# Side-chain substitutions in a minibinder against a bacterial periplasmic binding protein

The surface covered by this binder ran across helices, strands and loops of the target, a bacterial periplasmic binding protein domain-containing protein. It mixed aromatic rings with polar and charged side chains. All structures and outcomes here were computed rather than measured, so read every effect on binding as a prediction.

Target sequence: MRGWIGALASAVMIGMAVPAAAETVSVLTPYLSAVATGEMVETFKADAEKRGWTVSVVDTAGDFGALASRVEDVVNARAGAIVLVSINPAQIQDQVGKAAAAGIPVFAIDGATGPGVTLNVTSDNHALGKTMTDFLFGRLGGKGTIVRFFHSAHPGVHQREIALDEALQATPGIRQAADHYVQVPGQIDDSRNAMDAMLAANPAPGAIDAVWAAWDEPGIGALLALQAAGRTDIVIAGIDGNPQAVDLIRQCTPFIATVRQNFAEMATITAGQMAKVFAGGKPDAAELYAPGTLITRDSLGVTCP

Starting minibinder, 67 residues: MTIEEKEKLFNHVQYIIIKGEKASKKEIAKALGLTEEEVKSLAKEYLKKHPKSNAPVYKYLKRGKLI

Backbone model:
């Protein structure tokens, strides 16, 4: 009589889970208050979390000493990867070296290559600077006076400044009357105040013909000062394609041009390349680029009175 | 002086500023593999391009013994 039906062990259901290691990713930046940096970090975090990674975000609000210290903390905590956003890793090279010695890959978004950096994903910032500068100098007919708003600690801004310096050297009819190193955080208000001071120091009509803004937010700050002073004779060009700047171009304000960057694509490329590295592979290159696009009144289809 | 040499000086001075340290022209020259005269020339070139600047690198180069 075949009457024994052994109870099937339920051990199959209990014992079949395969442990998965979650990757821990530490994102660090001194510039989270900048719209562009915020977009890159938010997009990266969202993509990384969909991949099952645990992401922490550290903003040091312009404090590079704090940035260096927080990178050391992350290394000591044995994070799976470090992502530096909107900084030149060479400026904290001791801490990047410590990460490399600990076997922790360092990625950069909107940064630079260097020793201990596995991958940088950015724009060709020299080309962005050249594109905007050539447009602005062409608008001036190769003659006039500019003022510069910049922040050389940011590696992309620094490359755009090199393009401006080359253009100034090549265009003896255009001179720079002043510059202002923009405070971050607080970049819009800081630039408004600096533009007010430049107008007060250069009161004559035609003393300043244009504002060269290394990115859109200082250009917006400068525009606020021009509007408060009732000035329509000074043009502004920026970089990023910030939605507020694009709207100001569309509205026929003195803000006449920007260069759009693809910040979301930079972030998603970075996450995808990190997945290759976590799987034991290599990134496709040491540096990858997303293209930029000049935005003008003409490119928006706008005719200004 | 090459664009690459100018970049080396800028990045090194920015690094010194971030660390809250000071370095002599001799120490900077050694770190960059340049002569002290090359460091001086690069610093002067930077200062010419950024008149009346509030930039940290400008202030460092102007105050220091680099020129």
């Amino acid at each position: 009589m075949r009457g024994w039906i052994g109870a099937l062990a339920s051990a199959v259901m209990i014992g079949m889970a395969v442990p998965a290691a979650a990757e821990t990713v530490s994102v660090l930046t001194p510039y989270l208050s900048a719209v562009a940096t915020g977009e890159m970090v938010e997009t990266f975090k969202a993509d990384a979390e969909k991949r099952g990674w645990t992401v922490s975000v550290v903003d040091t609000a312009g404090d590079f000493g704090a940035l260096a210290s927080r990178v050391e903390d992350v290394v000591n905590a044995r994070a799976g990867a470090i992502v530096l956003v909107s900084i030149n890793p060479a400026q904290i090279q001791d801490q990047v070296g410590k990460a490399a010695a600990a076997g922790i890959p360092v990625f950069a978004i909107d940064g630079a290559t260097g020793p201990g950096v596995t991958l940088n994903v950015t724009s060709d910032n020299h080309a962005l600077g050249k594109t905007m500068t050539d447009f602005l100098f062409g608008r001036l007919g190769g003659k006039g006076t500019i003022v510069r708003f910049f922040h050389s600690a940011h590696p992309g801004v620094h490359q755009r400044e090199i393009a401006l310096d080359e253009a100034l050297q090549a265009t003896p009819g255009i001179r720079q009357a002043a510059d202002h190193y923009v405070q971050v955080p607080g970049q819009i208000d800081d630039s408004r105040n600096a533009m007010d001071a430049m107008l007060a120091a250069n009161p004559a009509p035609g003393a300043i013909d244009a504002v060269w803004a290394a990115w859109d937010e200082p250009g917006i700050g400068a525009l606020l000062a021009l509007q408060a002073a009732g000035r329509t004779d000074i043009v502004i060009a920026g970089i990023d394609g910030n939605p507020q700047a694009v709207d100001l171009i569309r509205q026929c304000t003195p803000f006449i041009a920007t260069v759009r960057q693809n910040f979301a694509e930079m972030a998603t490329i970075t996450a995808g390349q990190m997945a290759k590295v976590f799987a034991g592979g290599k990134p496709d290159a040491a540096e990858l680029y997303a293209p930029g696009t000049l935005i003008t009144r003409d490119s928006l289809g706008v005719t200004c009175p | 002086m090459t664009i690459e040499e100018k970049e080396k000086l800028f990045n090194h001075v920015q690094y010194i500023i971030i660390k809250g340290e000071k370095a002599s022209k001799k120490e900077i020259a050694k770190a960059l593999g340049l002569t002290e005269e090359e460091v001086k020339s690069l610093a002067k070139e930077y200062l010419k391009k950024h008149p009346k600047s509030n930039a940290p690198v400008y202030k460092y180069l102007k105050r220091g013994k680099l020129i």

Each candidate was made from the best design so far, called the template, and compared with it.

## Candidate 1: asparagine 11 to leucine, lysine 19 to tyrosine

Swapped into the starting design, asparagine 11 to leucine and lysine 19 to tyrosine impaired predicted binding. In the binder's first helix, Asn11 had only grazed target Asn88, while Lys19 had formed a salt bridge with target Asp94. The candidate could not be placed reliably. Losing the charge pair is a plausible cause, although neither substitution was tested alone.

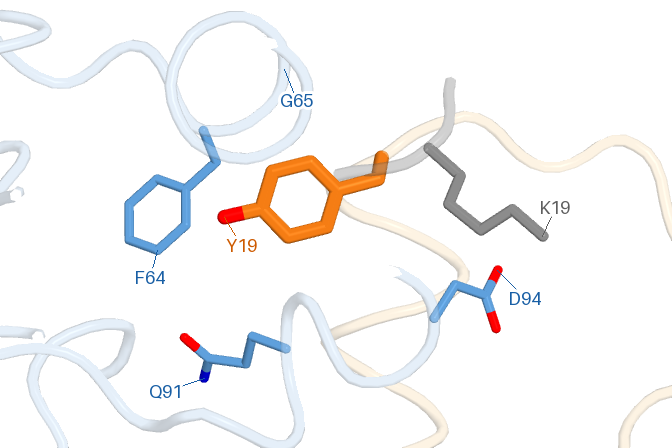
Lysine 19 to tyrosine, overlaid on the template's pose, with the old side chain gray, the new one orange and target Phe64, Gly65, Gln91 and Asp94 blue. Here and below, any dashes link polar atoms that lie close in one sampled model; the text goes by what most predictions agree on, which may be fewer bonds.

## Candidate 2: phenylalanine 10 to leucine

Modelled binding worsened with phenylalanine 10 to leucine. This first-helix ring had rested against target Ser152 and His158. No dependable pose emerged for the candidate, but leucine is also hydrophobic, which suggests that the ring's size or flat face mattered.

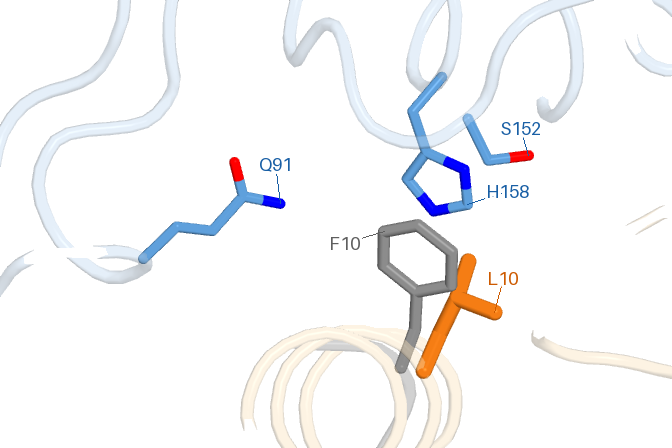
Phenylalanine 10 to leucine beside target Gln91, Ser152 and His158.

## Candidate 3: glutamate 7 to lysine, tyrosine 15 to arginine

With glutamate 7 to lysine and tyrosine 15 to arginine, the binder's predicted hold was far looser. Along the first helix, Glu7 had hydrogen-bonded to target His158, and Tyr15 had lain against target Gln93 while hydrogen-bonding to Asp94. Lysine cannot accept a hydrogen bond and arginine lacks an aromatic ring, so either could have hurt. Their new contacts remained uncertain.

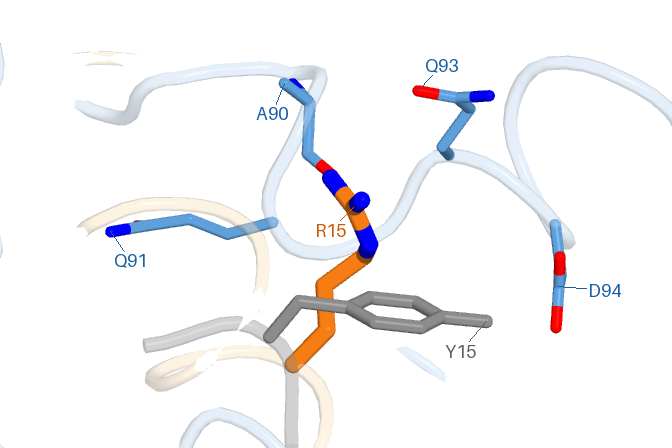
Tyrosine 15 to arginine near target Gln91, Gln93 and Asp94.

## Candidate 4: lysine 49 to histidine, asparagine 54 to alanine

Computed binding after lysine 49 to histidine and asparagine 54 to alanine was far worse than the template's. Lys49, in the binder's third helix, had touched target Asp165. The binder's loop residue Asn54 had leaned on target Tyr181 and hydrogen-bonded to its backbone. Histidine is shorter than lysine and mostly neutral, and alanine has no side-chain amide, so both contacts may have suffered, though there was no reliable pose to check.

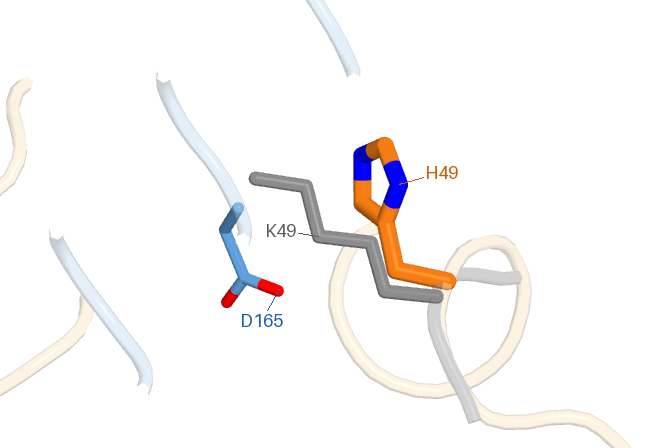
Lysine 49 to histidine, overlaid on the template's pose, with target Asp165.

## Candidate 5: tyrosine 15 to leucine, asparagine 54 to glutamine

Putting tyrosine 15 to leucine and asparagine 54 to glutamine into the template severely impaired predicted binding. The binder's placement became uncertain. Leucine lacked the hydroxyl that had bonded to target Asp94, while the longer glutamine may have carried its amide past the backbone of target Tyr181.

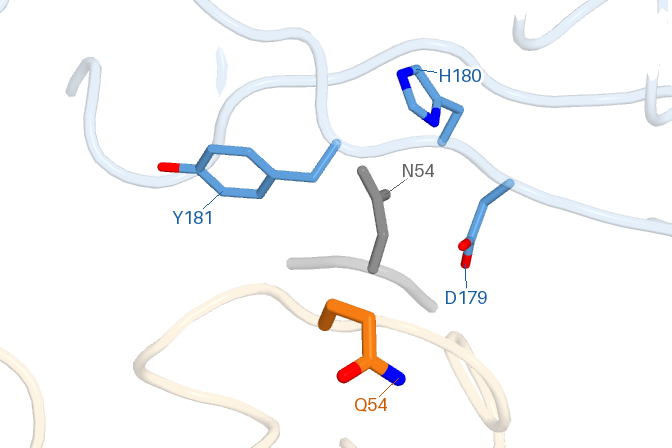
Asparagine 54 to glutamine near target Asp179, His180 and Tyr181.

## Candidate 6: isoleucine 18 to valine, lysine 49 to arginine

Predicted binding improved greatly with isoleucine 18 to valine and lysine 49 to arginine, and this candidate became the template. In the first helix, Val18 sat against target Phe64 and Gln91 as isoleucine had. Arg49 formed a salt bridge with target Asp165, which lysine had merely touched, while binder Ser53 lost its hydrogen bond to target Asp179.

Arginine's flat guanidinium group pairs well with a carboxylate, making the bridge an attractive explanation. However, the smaller valine might also have fitted better, so the credit belongs to the pair.

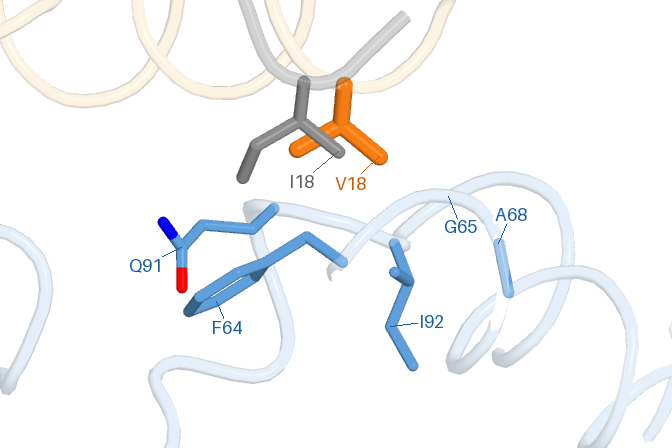
Isoleucine 18 to valine among target Phe64, Gly65, Ala68, Gln91 and Ile92.

## Candidate 7: histidine 50 to phenylalanine, alanine 55 to serine

The substitutions histidine 50 to phenylalanine and alanine 55 to serine left the modelled hold much looser. Both lay in a binder loop. Phe50 kept histidine's contact with target Arg148 but could not reproduce its hydrogen bond to Asp179. Ser55 still touched target Phe150 but lost alanine's contact with Tyr181, perhaps because a small polar group suited those rings poorly.

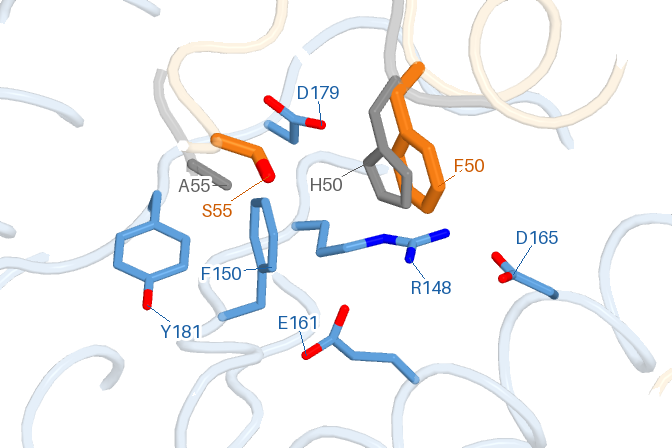
Histidine 50 to phenylalanine and alanine 55 to serine with target Arg148, Phe150, Asp179 and Tyr181.

## Candidate 8: tyrosine 15 to lysine, alanine 55 to asparagine

After tyrosine 15 to lysine and alanine 55 to asparagine, expected binding fell far below the template's. Binder Tyr15 had engaged target Gln93 and Asp94, and Ala55 had nestled against target Phe150 and Tyr181. Lysine could in principle pair with Asp94, but no trustworthy pose emerged. Losing the ring or placing a short amide beside aromatics could each have been costly.

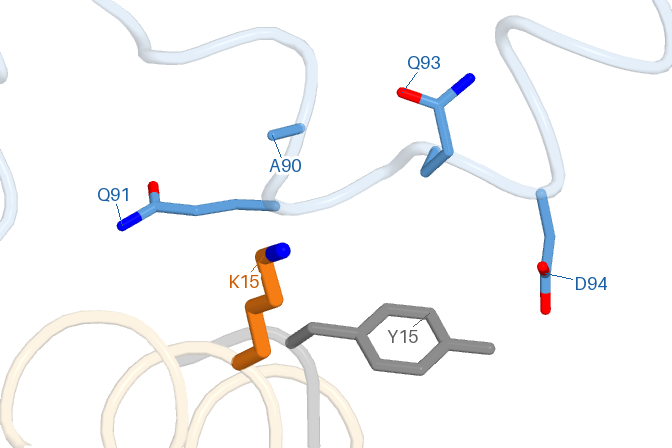
Tyrosine 15 to lysine near target Gln91, Gln93 and Asp94.

## Candidate 9: valine 18 to threonine, proline 56 to isoleucine

Introduced together, valine 18 to threonine and proline 56 to isoleucine sharply weakened computed binding. The new contacts were unresolved. Threonine resembles valine in shape but brought a hydroxyl to a position that had faced target Phe64 and Gln91. Pro56, in the binder's fourth helix, had met target Tyr181, and its rigid ring may also have steadied the neighbouring loop.

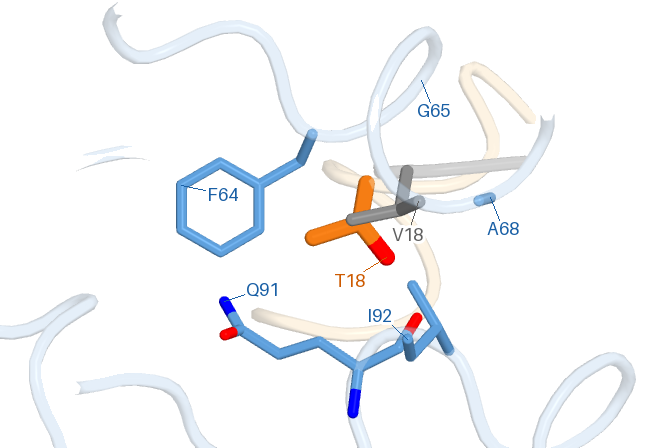
Valine 18 to threonine, overlaid on the template's pose, near target Phe64 and Gln91.

## Candidate 10: glutamate 7 to lysine

Predicted binding worsened greatly with glutamate 7 to lysine alone. Glutamate had lain against target His158 and hydrogen-bonded to it, whereas the lysine variant had no convincing placement. The charge reversal probably removed an acceptor that the histidine needed, and it may also have contributed to candidate 3's result.

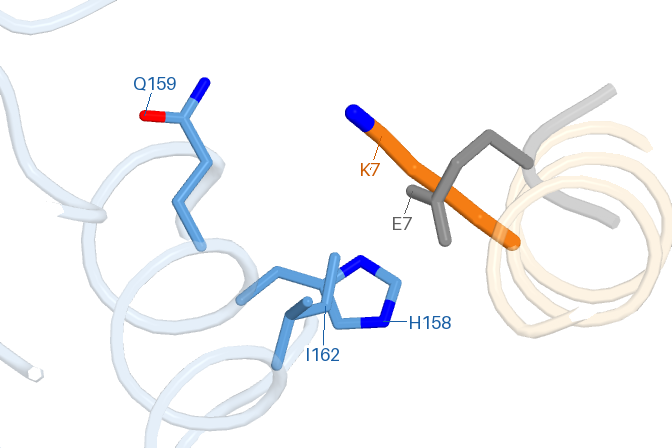
Glutamate 7 to lysine beside target His158, Gln159 and Ile162.

## Candidate 11: alanine 55 to glutamate

Changing alanine 55 to glutamate made the predicted hold tighter, and the substitution was carried forward. Glu55 preserved the contacts with target Phe150 and Tyr181 and reached Ser152 with a hydrogen bond. Its methylene groups probably lay along the rings while its polar tip cleared them, something the shorter serine and asparagine would manage less easily.

Nearby, binder Arg49 gained a salt bridge with target Glu161, though it also approached the like-charged Arg148. Binder His50 settled against target Asp179.

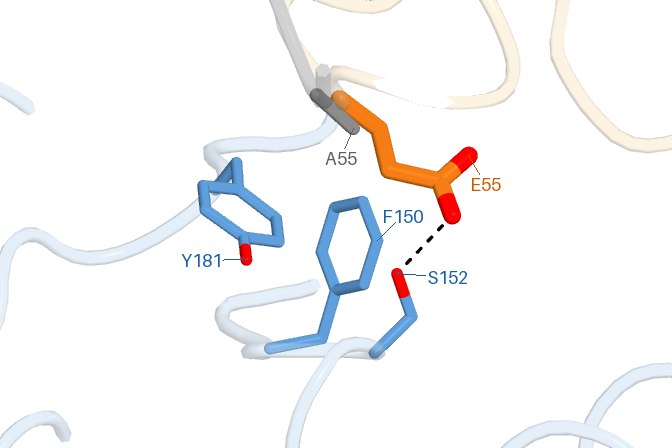
Alanine 55 to glutamate with target Phe150, Ser152 and Tyr181.

## Candidate 12: glutamate 4 to lysine, glutamate 55 to serine

Modelled binding after glutamate 4 to lysine and glutamate 55 to serine was far worse than the template's. Binder position 4 made no lasting target contact with either side chain. Ser55 retained target Phe150 but let go of Ser152 and Tyr181. Binder Glu7 also sat less snugly on target His158, and binder Arg49 drew away from target Glu161 and Arg148. The shortened loop side chain seems the likelier cause, but the charge reversal cannot be excluded.

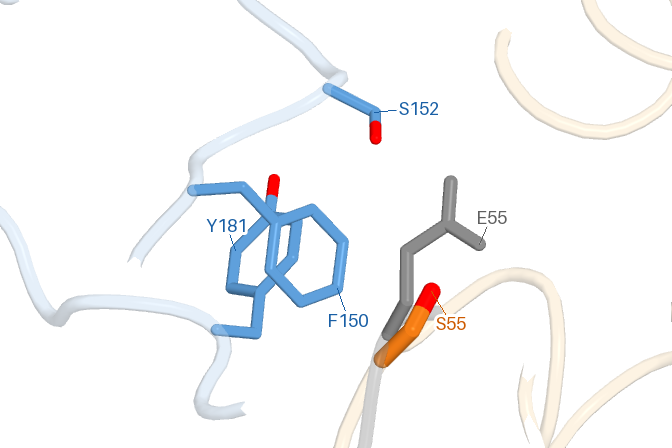
Glutamate 55 to serine with target Phe150, Ser152 and Tyr181.

## Candidate 13: isoleucine 16 to leucine, leucine 34 to phenylalanine

Swapped into the template, isoleucine 16 to leucine and leucine 34 to phenylalanine boosted predicted binding, and both were kept. Neither position 16 in the first helix nor position 34 in a loop consistently touched the target, before or after, so their contacts do not explain the gain. Binder Tyr15 newly rested on target Gln91, possibly reflecting a shift in the binder's internal packing.

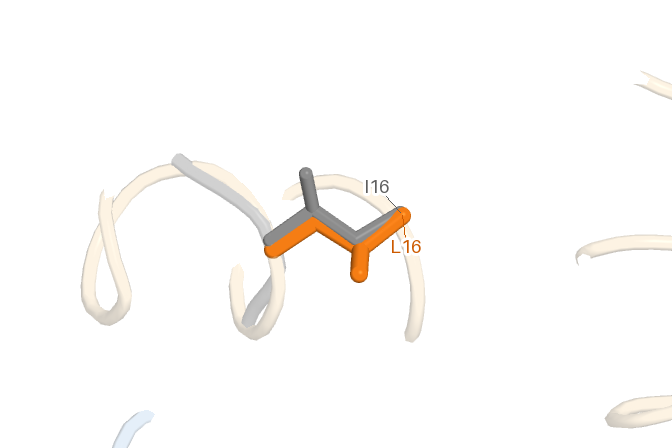
Isoleucine 16 to leucine, with no target residue near enough to draw.

## Candidate 14: tyrosine 15 to histidine, asparagine 54 to leucine

Computed binding worsened steeply with tyrosine 15 to histidine and asparagine 54 to leucine. Binder Tyr15 had spanned target Gln91, Gln93 and Asp94, whereas Asn54 by now only brushed target Tyr181. Histidine may have been too short to keep the hydrogen bond to Asp94, but the pose was uncertain and the leucine may share the blame.

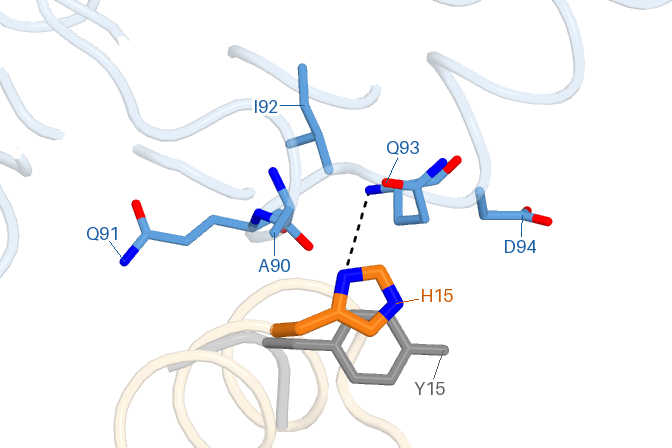
Tyrosine 15 to histidine near target Gln91, Gln93 and Asp94.

## The resulting design

Candidate 13 ranked highest in the series, with predicted binding far better than the start's and a confidently modelled interface. It carried isoleucine 16 to leucine, isoleucine 18 to valine, leucine 34 to phenylalanine, lysine 49 to arginine and alanine 55 to glutamate.

Final sequence: MTIEEKEKLFNHVQYLIVKGEKASKKEIAKALGFTEEEVKSLAKEYLKRHPKSNEPVYKYLKRGKLI

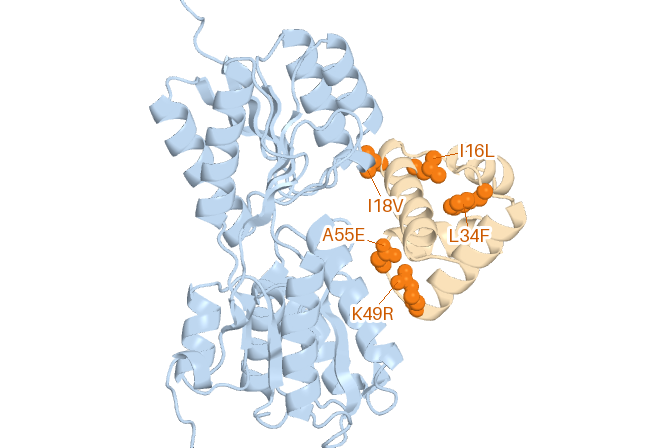
The whole final complex, with the target pale blue, the binder pale orange and side chains that differ from the start as orange spheres.

## What this target wants from a binder

Along the binder's first helix, the predictions favored an acidic Glu7 at target His158, an aromatic Phe10 against target Ser152 and His158, and a compact, nonpolar Val18 at target Phe64. Target Asp94 was served by the binder's Tyr15 hydroxyl and Lys19 charge. The amides of binder Asn11 and Gln14 bonded to target Asn88 and the Ser152 backbone, respectively.

Further along, the predictions favored Arg49 paired with target Asp165, a long Glu55 reaching past target Phe150 and Tyr181 to Ser152, and Pro56 against target Tyr181. Binder Leu16 and Phe34 helped as a pair from outside the interface.

The clearest things to avoid were lysine at binder position 7 and leucine at 10, each tested alone. The predictions also disfavored every candidate that replaced Tyr15, His50 or Asn54 or put a short polar side chain at 18 or 55, although those substitutions always came with another.